The target is a DUF4065 domain-containing protein from Sphingomonadaceae.

Target sequence: MSVVLQDRTEAVAHYVIARSDPNKLGAVKLNKVMWFADIEAYRRFGTTITGQMSYEKRQHGPVPNNIVRSIRRLEQDDAIATREVPTFGGITRREHIWLKKPNVAIFSADEVDILNEAIDWVCHGHTAKSISELSHDALWEAAELGEQIPIGAASISADDIDGDDMAWALKEMSHC

Starting minibinder: HLTLREIVSIMVRKTARAVPPDSSRRILVNYVKNILAKEFGVSPEELEKLESTMERLFDKLSQ

Backbone model:
Amino acid sequence: MSVVLQDRTEAVAHYVIARSDPNKLGAVKLNKVMWFADIEAYRRFGTTITGQMSYEKRQHGPVPNNIVRSIRRLEQDDAIATREVPTFGGITRREHIWLKKPNVAIFSADEVDILNEAIDWVCHGHTAKSISELSHDALWEAAELGEQIPIGAASISADDIDGDDMAWALKEMSHC
Amino acid sequence: HLTLREIVSIMVRKTARAVPPDSSRRILVNYVKNILAKEFGVSPEELEKLESTMERLFDKLSQ
Repeated sequence: MSVVLQDRTEAVAHYVIARSDPNKLGAVKLNKVMWFADIEAYRRFGTTITGQMSYEKRQHGPVPNNIVRSIRRLEQDDAIATREVPTFGGITRREHIWLKKPNVAIFSADEVDILNEAIDWVCHGHTAKSISELSHDALWEAAELGEQIPIGAASISADDIDGDDMAWALKEMSHC
Repeated sequence: HLTLREIVSIMVRKTARAVPPDSSRRILVNYVKNILAKEFGVSPEELEKLESTMERLFDKLSQ
């Protein structure tokens, strides 16, 4: 049996759509879920779940490269459908509804846990400010529209100073 | 108790180690400046004075 392998960005988008409440997930929140999941994976393992090491800055936040093409291919494959739903205030938004099971087998158990945590955090409206969230704001503000925002920078924390960083800093300043 | 210049050096090193080597230098410098402003309350005037130090440190780390 021959199976055409889905690229990882497409597979992640499919998983997030399939495991989210369509009423809570839209295109903007899909991108946010993927962003936070990749940051957490990078923080833990030095790799990202999508395989992307940077996202593009767009008007409403960082977006995975090629996300529009990934969604289009999922639609063409009848893996998802898209509908327009009225929102409070009279405008519409696009919802993605899964039609086929996502390919979970390409993800490790840790990756699945990270994805589920990211979905819960973004879609359940947990808004407590965190050091990670402050780093995200700082990084997003540092770029211009259309530029690539490196995932790794968003994953660092000012209060996680390791001994090698400290030793380098002290040595570097002593040469003045 | 860390001096501001030590904090800058640490943040530059952490940033340089966490990103691909072809990342935009301008974005990385702006990111560190934004962290210093938000986390440590560094004034815009002080941030401007620290920019050349950040550039030099990023250059060192890229070699």

All the structures and binding effects described here were computed, not measured.

The first mutant was L28W, and predicted affinity fell sharply from that of the starting design. L28, in the binder's second helix, had only grazed the target's P150. With tryptophan there, the complex could not be modelled reliably. The large indole ring may have crowded the binder's own fold or the nearby target surface, though the contacts could not show which. The starting design remained the current lead.

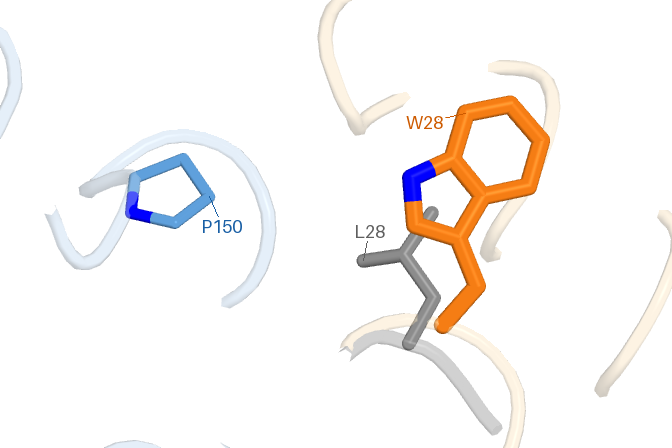
L28W beside the target's P150, with the old side chain in gray, the new one in orange and target residues in blue. In every panel, a dashed line is a polar contact in that particular model; the text counts only contacts that most of the models share.

R5Y left predicted affinity about where it was. The arginine, in the binder's first helix, lay against the target's M173, and tyrosine did the same. Elsewhere, binder R26 gained a salt bridge to target E144 and binder K60 a hydrogen bond to target H175. These brought no net benefit, and the substitution was not kept.

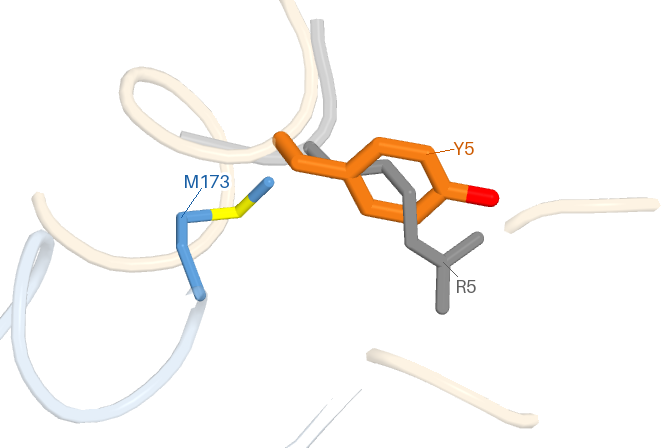
R5Y next to M173 of the target.

With R17K, predicted affinity was essentially unchanged. R17, further along the first helix, formed a salt bridge with the target's D165, while the shorter lysine found no stable partner. The binder's R13 and K14 also paired with D165, which may have made this bridge dispensable. The current lead kept its arginine.

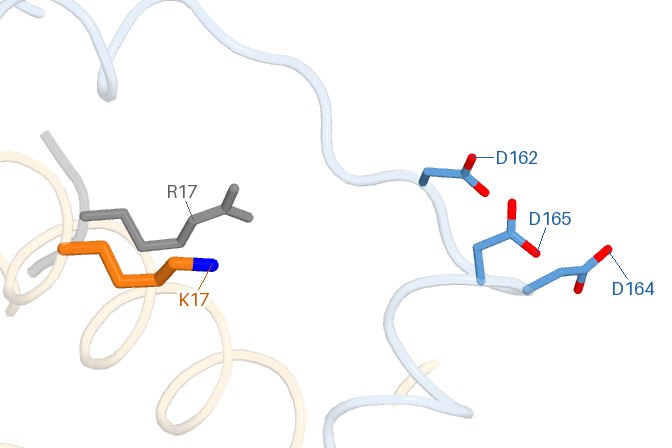
R17K near the target's D162, D164 and D165.

V19F lowered predicted affinity and was set aside. V19 sat in the loop between the binder's first two helices, nestled against P150 and A153 of the target. The mutant had no dependable binding geometry. A compact valine suits a shallow nonpolar patch like this, and a phenyl ring probably needed more room than was available.

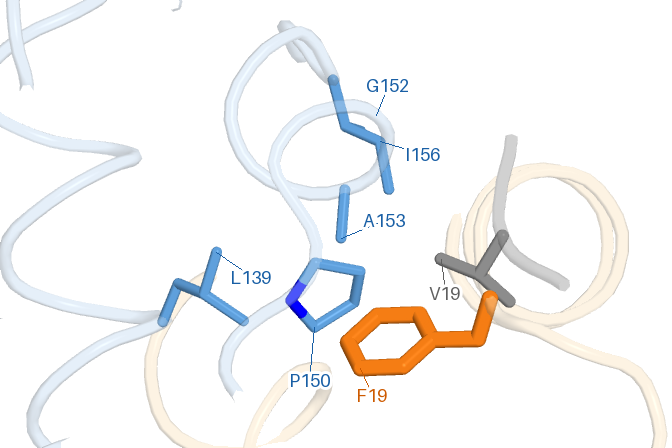
V19F among target residues L139, P150, G152, A153 and I156.

Predicted affinity fell with Y31S+L57N. In the binder's second helix, Y31 had rested among the target's S135, A138, L139, A153 and I156 and hydrogen bonded to the backbone of A153. In the third helix, L57 had leaned on the target's W168 and E172. Both gave way to smaller polar residues, and the binder's placement became uncertain. Lost hydrophobic packing was a likely cause, but the effect could not be divided between the substitutions. Neither was retained.

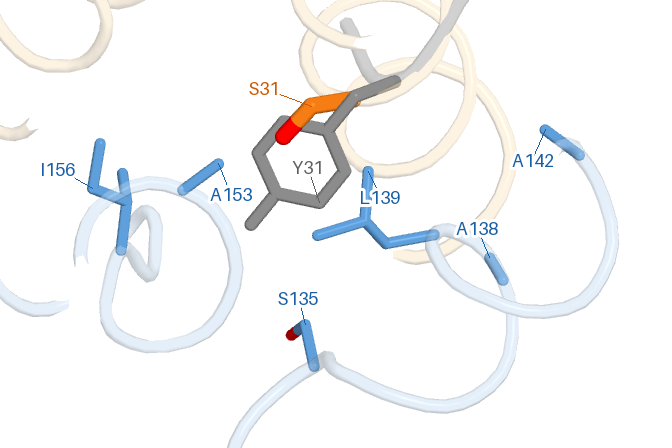
Y31S with the target's S135, A138, L139, A153 and I156.

L2V made no appreciable difference to predicted affinity. Near the binder's N-terminus, leucine reached the target's M166, whereas the shorter valine only brushed it. That contact apparently contributed little, as is common near the end of a chain, and L2 stayed.

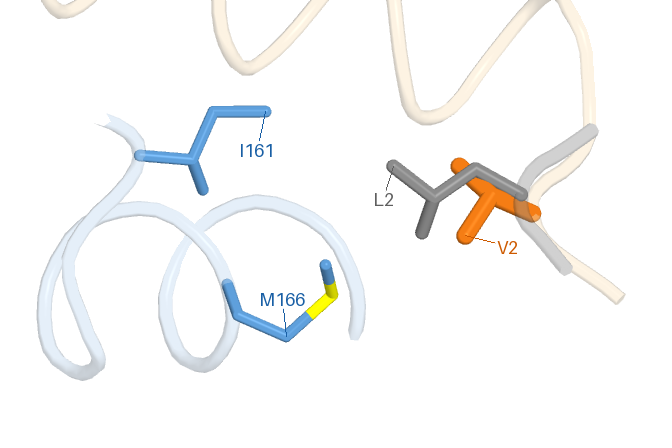
L2V alongside I161 and M166 of the target.

Predicted affinity also held steady with R5P. Proline kept the contact that arginine had made with the target's M173. It usually disrupts a helix because it lacks a backbone NH, but position 5 lay in the opening turn, where that group is not needed for helical hydrogen bonding. This probably explained the tolerance. The current lead did not change.

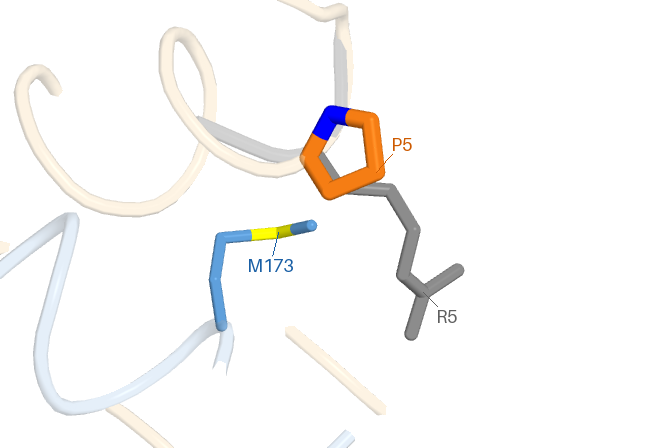
R5P and the target's M173.

For I27V, predicted affinity came out about the same. The isoleucine, in the binder's second helix, touched the target's A143 and E147. Valine, one carbon smaller, held on to A143 alone. The extra reach toward E147 seemed to matter little, but trimming it offered no advantage, so I27 remained.

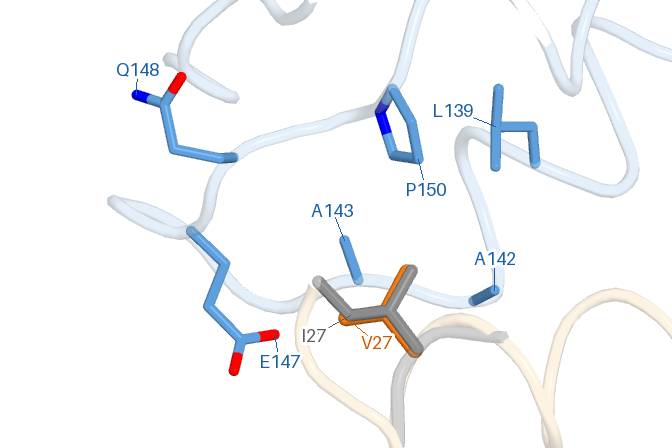
I27V with nearby target residues, including A143 and E147.

R5L neither raised nor lowered predicted affinity noticeably. Leucine settled against the target's M173 in place of arginine. A methionine can meet either a nonpolar side chain or the hydrocarbon stem of an arginine, so the positive charge appeared unnecessary here. This mutant did not replace the current lead.

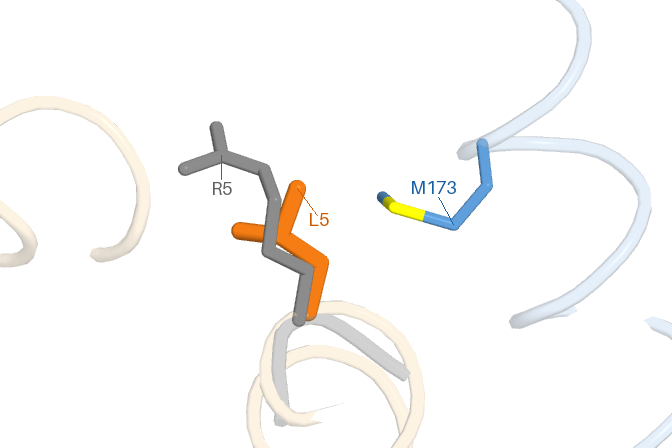
R5L beside target residue M173.

N34S caused a large fall in predicted affinity and was dropped. N34, in the binder's second helix, sat against the target's A138 and hydrogen bonded to its backbone. The serine mutant yielded no trustworthy model of the complex. Backbone groups in a helix have little freedom to move toward a partner, so serine, although polar, may have been too short to preserve the bond.

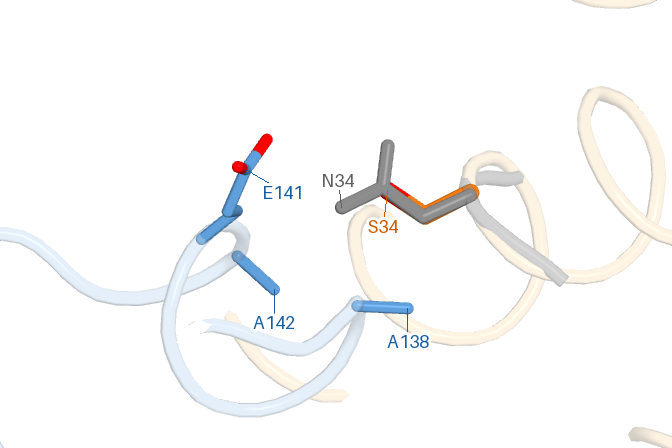
N34S facing the target's A138, E141 and A142.

With S9A, predicted affinity rose. The serine, in the binder's first helix, had contacted the target's A169, and alanine touched both A169 and M173. Binder L57 also picked up a contact with M173. A hydroxyl is costly to bury against nonpolar groups, and alanine favors a helix more than serine does, so both effects may have helped. The gain came even though binder K14 lost its salt bridge to target D165 and binder E39 now lay close to the similarly charged target D159. The S9A mutant became the current lead.

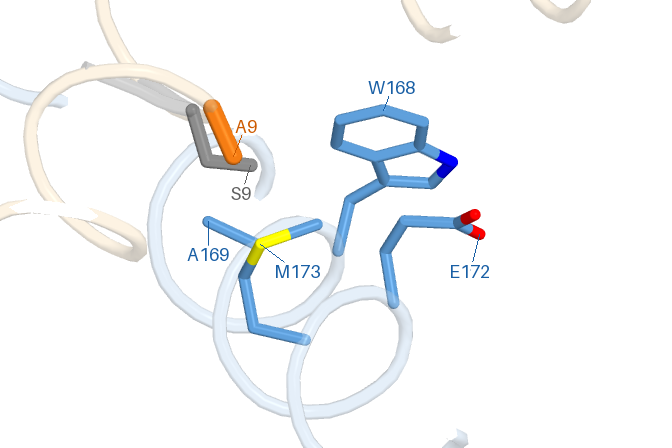
S9A with W168, A169, E172 and M173 of the target.

N34Q, made on that new background, reduced predicted affinity. Glutamine still touched the target's A138 but lacked asparagine's hydrogen bond to its backbone. Neighbors along the binder's helix suffered too: N30 lost its hydrogen bond to the backbone of target A142, I35 its contact with A138, and K38 its salt bridge to E141. A new contact between binder T15 and target I156 did not compensate. Taken with the serine result, this suggested that the site needed an amide at just the reach of asparagine, which was kept.

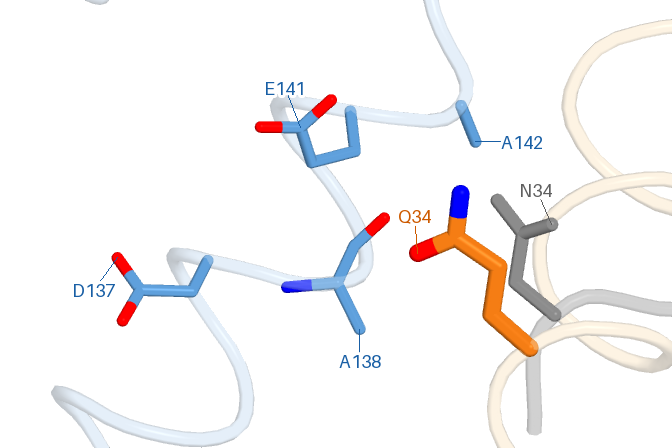
N34Q near the target's D137, A138, E141 and A142.

P20Y left predicted affinity level with the current lead. The proline, in the binder's loop, had skimmed the target's M53 and P150. Tyrosine made fuller contact with both and reached S54 as well, while binder N30 lost its hydrogen bond to the backbone of target A142. The gains and the loss may have cancelled, and P20 stayed.

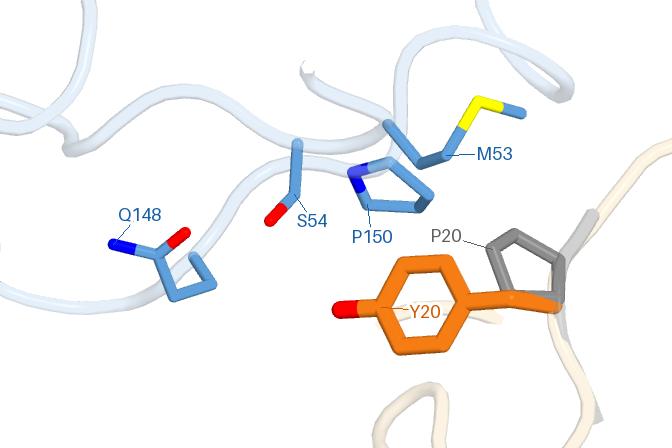
P20Y beside target residues M53, S54, Q148 and P150.

I10Q+Y31W sent predicted affinity steeply down. In the binder's first helix, I10 had been tucked among the target's I161, D165, M166 and A169. Binder Y31 had fitted against the target's A138, L139, A153 and I156, with its hydrogen bond to the A153 backbone. No reliable bound arrangement emerged for the mutant. A polar amide in a mostly hydrophobic site and an oversized ring were both plausible causes, which this pair could not distinguish. Both substitutions were discarded.

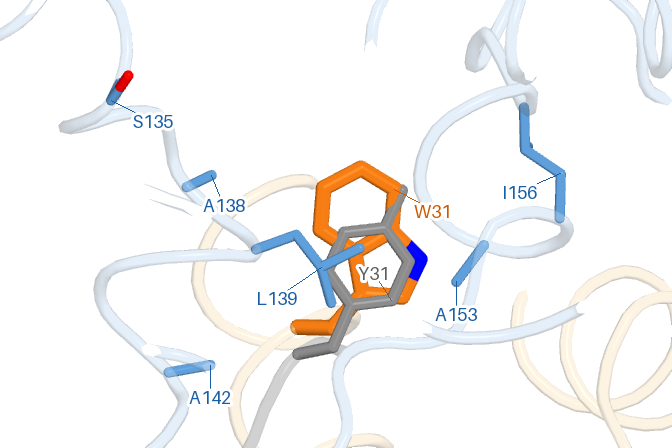
Y31W amid the target's S135, A138, L139, A153 and I156.

Predicted affinity dropped with E6L. The glutamate, early in the binder's first helix, lay along the target's L170 and M173. Leucine touched A169 and L170 instead. Giving up M173 may have mattered, but the contacts did not clearly explain why a nonpolar residue did worse on this nonpolar surface. E6 was retained.

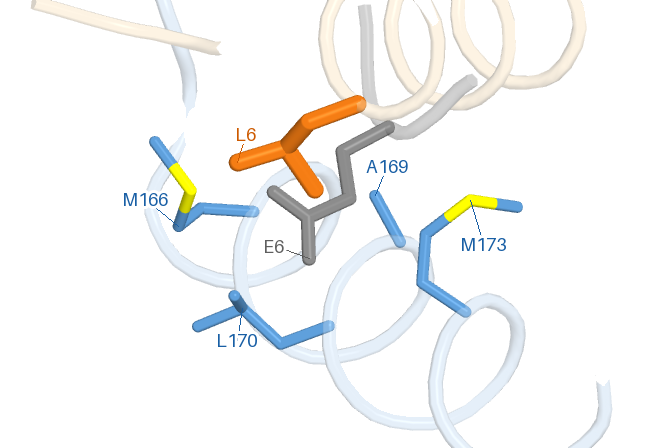
E6L with the target's M166, A169, L170 and M173.

R5W brought a fall in predicted affinity and was not carried forward. Tryptophan met the target's M173 just as arginine had, and binder A9 gained a contact with target W168, so the contacts offered no explanation. Tyrosine, proline and leucine had all been tolerated here before S9A was added. Tryptophan may simply have been too bulky, at least on this background.

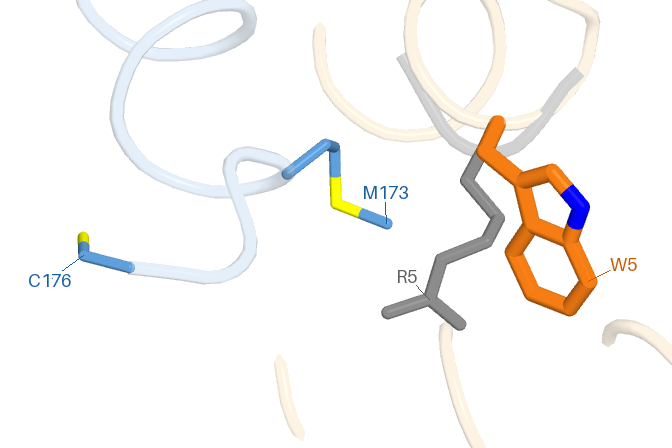
R5W near M173 and C176 of the target.

R5L+E39K raised predicted affinity by a large margin. Leucine preserved the contact with the target's M173. At position 39, in the binder's second helix, glutamate had touched the target's L134 and A158 while holding its negative charge near D159. Lysine kept those contacts and formed a salt bridge with D159, and neighboring binder K38 gained a contact with target D137. Turning repulsion into attraction was the likelier source of the rise, since R5L alone had made no difference, although that comparison predated S9A. Both substitutions joined S9A in the current lead.

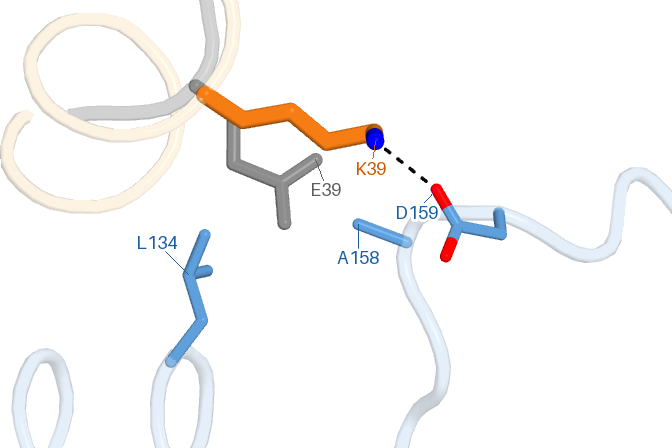
E39K facing the target's L134, A158 and D159.

Predicted affinity rose with Y31F. Phenylalanine kept the ring's contacts with the target's S135, A138, L139, A153 and I156 but gave up the hydrogen bond to the A153 backbone. Binder K39 also lost its close packing against target D159, though their salt bridge survived. In such a nonpolar pocket, the tyrosine's hydrogen bond may not have repaid the cost of stripping water from its hydroxyl. This mutant took over as the current lead.

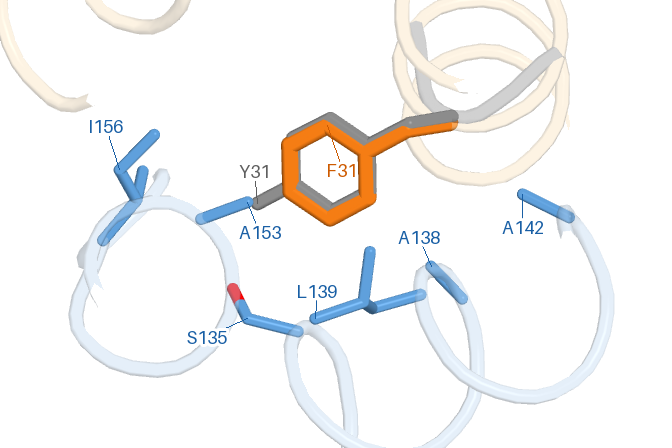
Y31F surrounded by target residues S135, A138, L139, A153 and I156.

F31W produced a steep fall in predicted affinity. Tryptophan still touched the target's A138, L139 and I156 but lost phenylalanine's contacts with S135 and A153, and binder P20 came away from target M53. The larger ring probably could not seat itself fully in the pocket. This also suggested that tryptophan could have accounted for much of the fall with I10Q+Y31W, leaving the effect of I10Q unknown. F31 stayed.

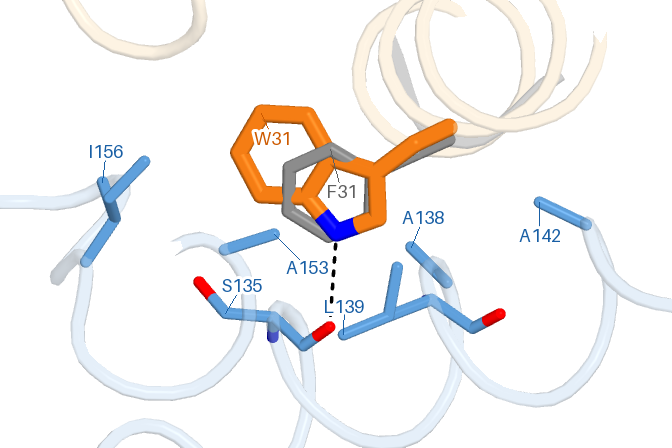
F31W with S135, A138, L139, A153 and I156 of the target.

The highest-ranked design in the series was R5L+S9A+Y31F+E39K. Its predicted affinity was far above that of the starting design, and its interface was modelled with confidence.

Final sequence: HLTLLEIVAIMVRKTARAVPPDSSRRILVNFVKNILAKKFGVSPEELEKLESTMERLFDKLSQ

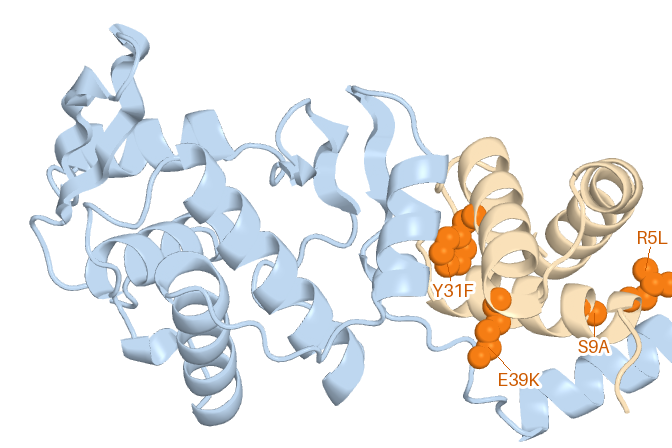
The whole final complex, with the target in pale blue, the binder in pale orange and the side chains that differ from the start as orange spheres.

Against this target, the predictions favored a closely fitted second helix. Binder position 31 did best with phenylalanine in the pocket lined by the target's A138, L139, A153 and I156, ahead of tyrosine and far ahead of tryptophan. Position 34 called for asparagine, which could hydrogen bond to the backbone of target A138. At position 39, the evidence pointed to a positive side chain opposite the target's D159.

On the binder's first helix, the predictions preferred a small nonpolar alanine at position 9, against the target's A169 and M173. In the final model, binder I10 covered the adjacent hydrophobic patch, and R13 and R17 paired with the target's D165, although lysine served about as well at 17. The binder's loop did better with compact valine than with phenylalanine at 19, and glutamate outranked leucine at 6. Positions 2, 20 and 27 accepted the substitutions tried, as did position 5 apart from tryptophan.

The changes to avoid, by these predictions, were tryptophan at binder positions 5, 28 or 31, a bulky ring at 19, a shorter or longer replacement for N34, and probably a negative charge facing the target's D159. Side chains matched to the local size and charge fared better than ones that merely added bulk.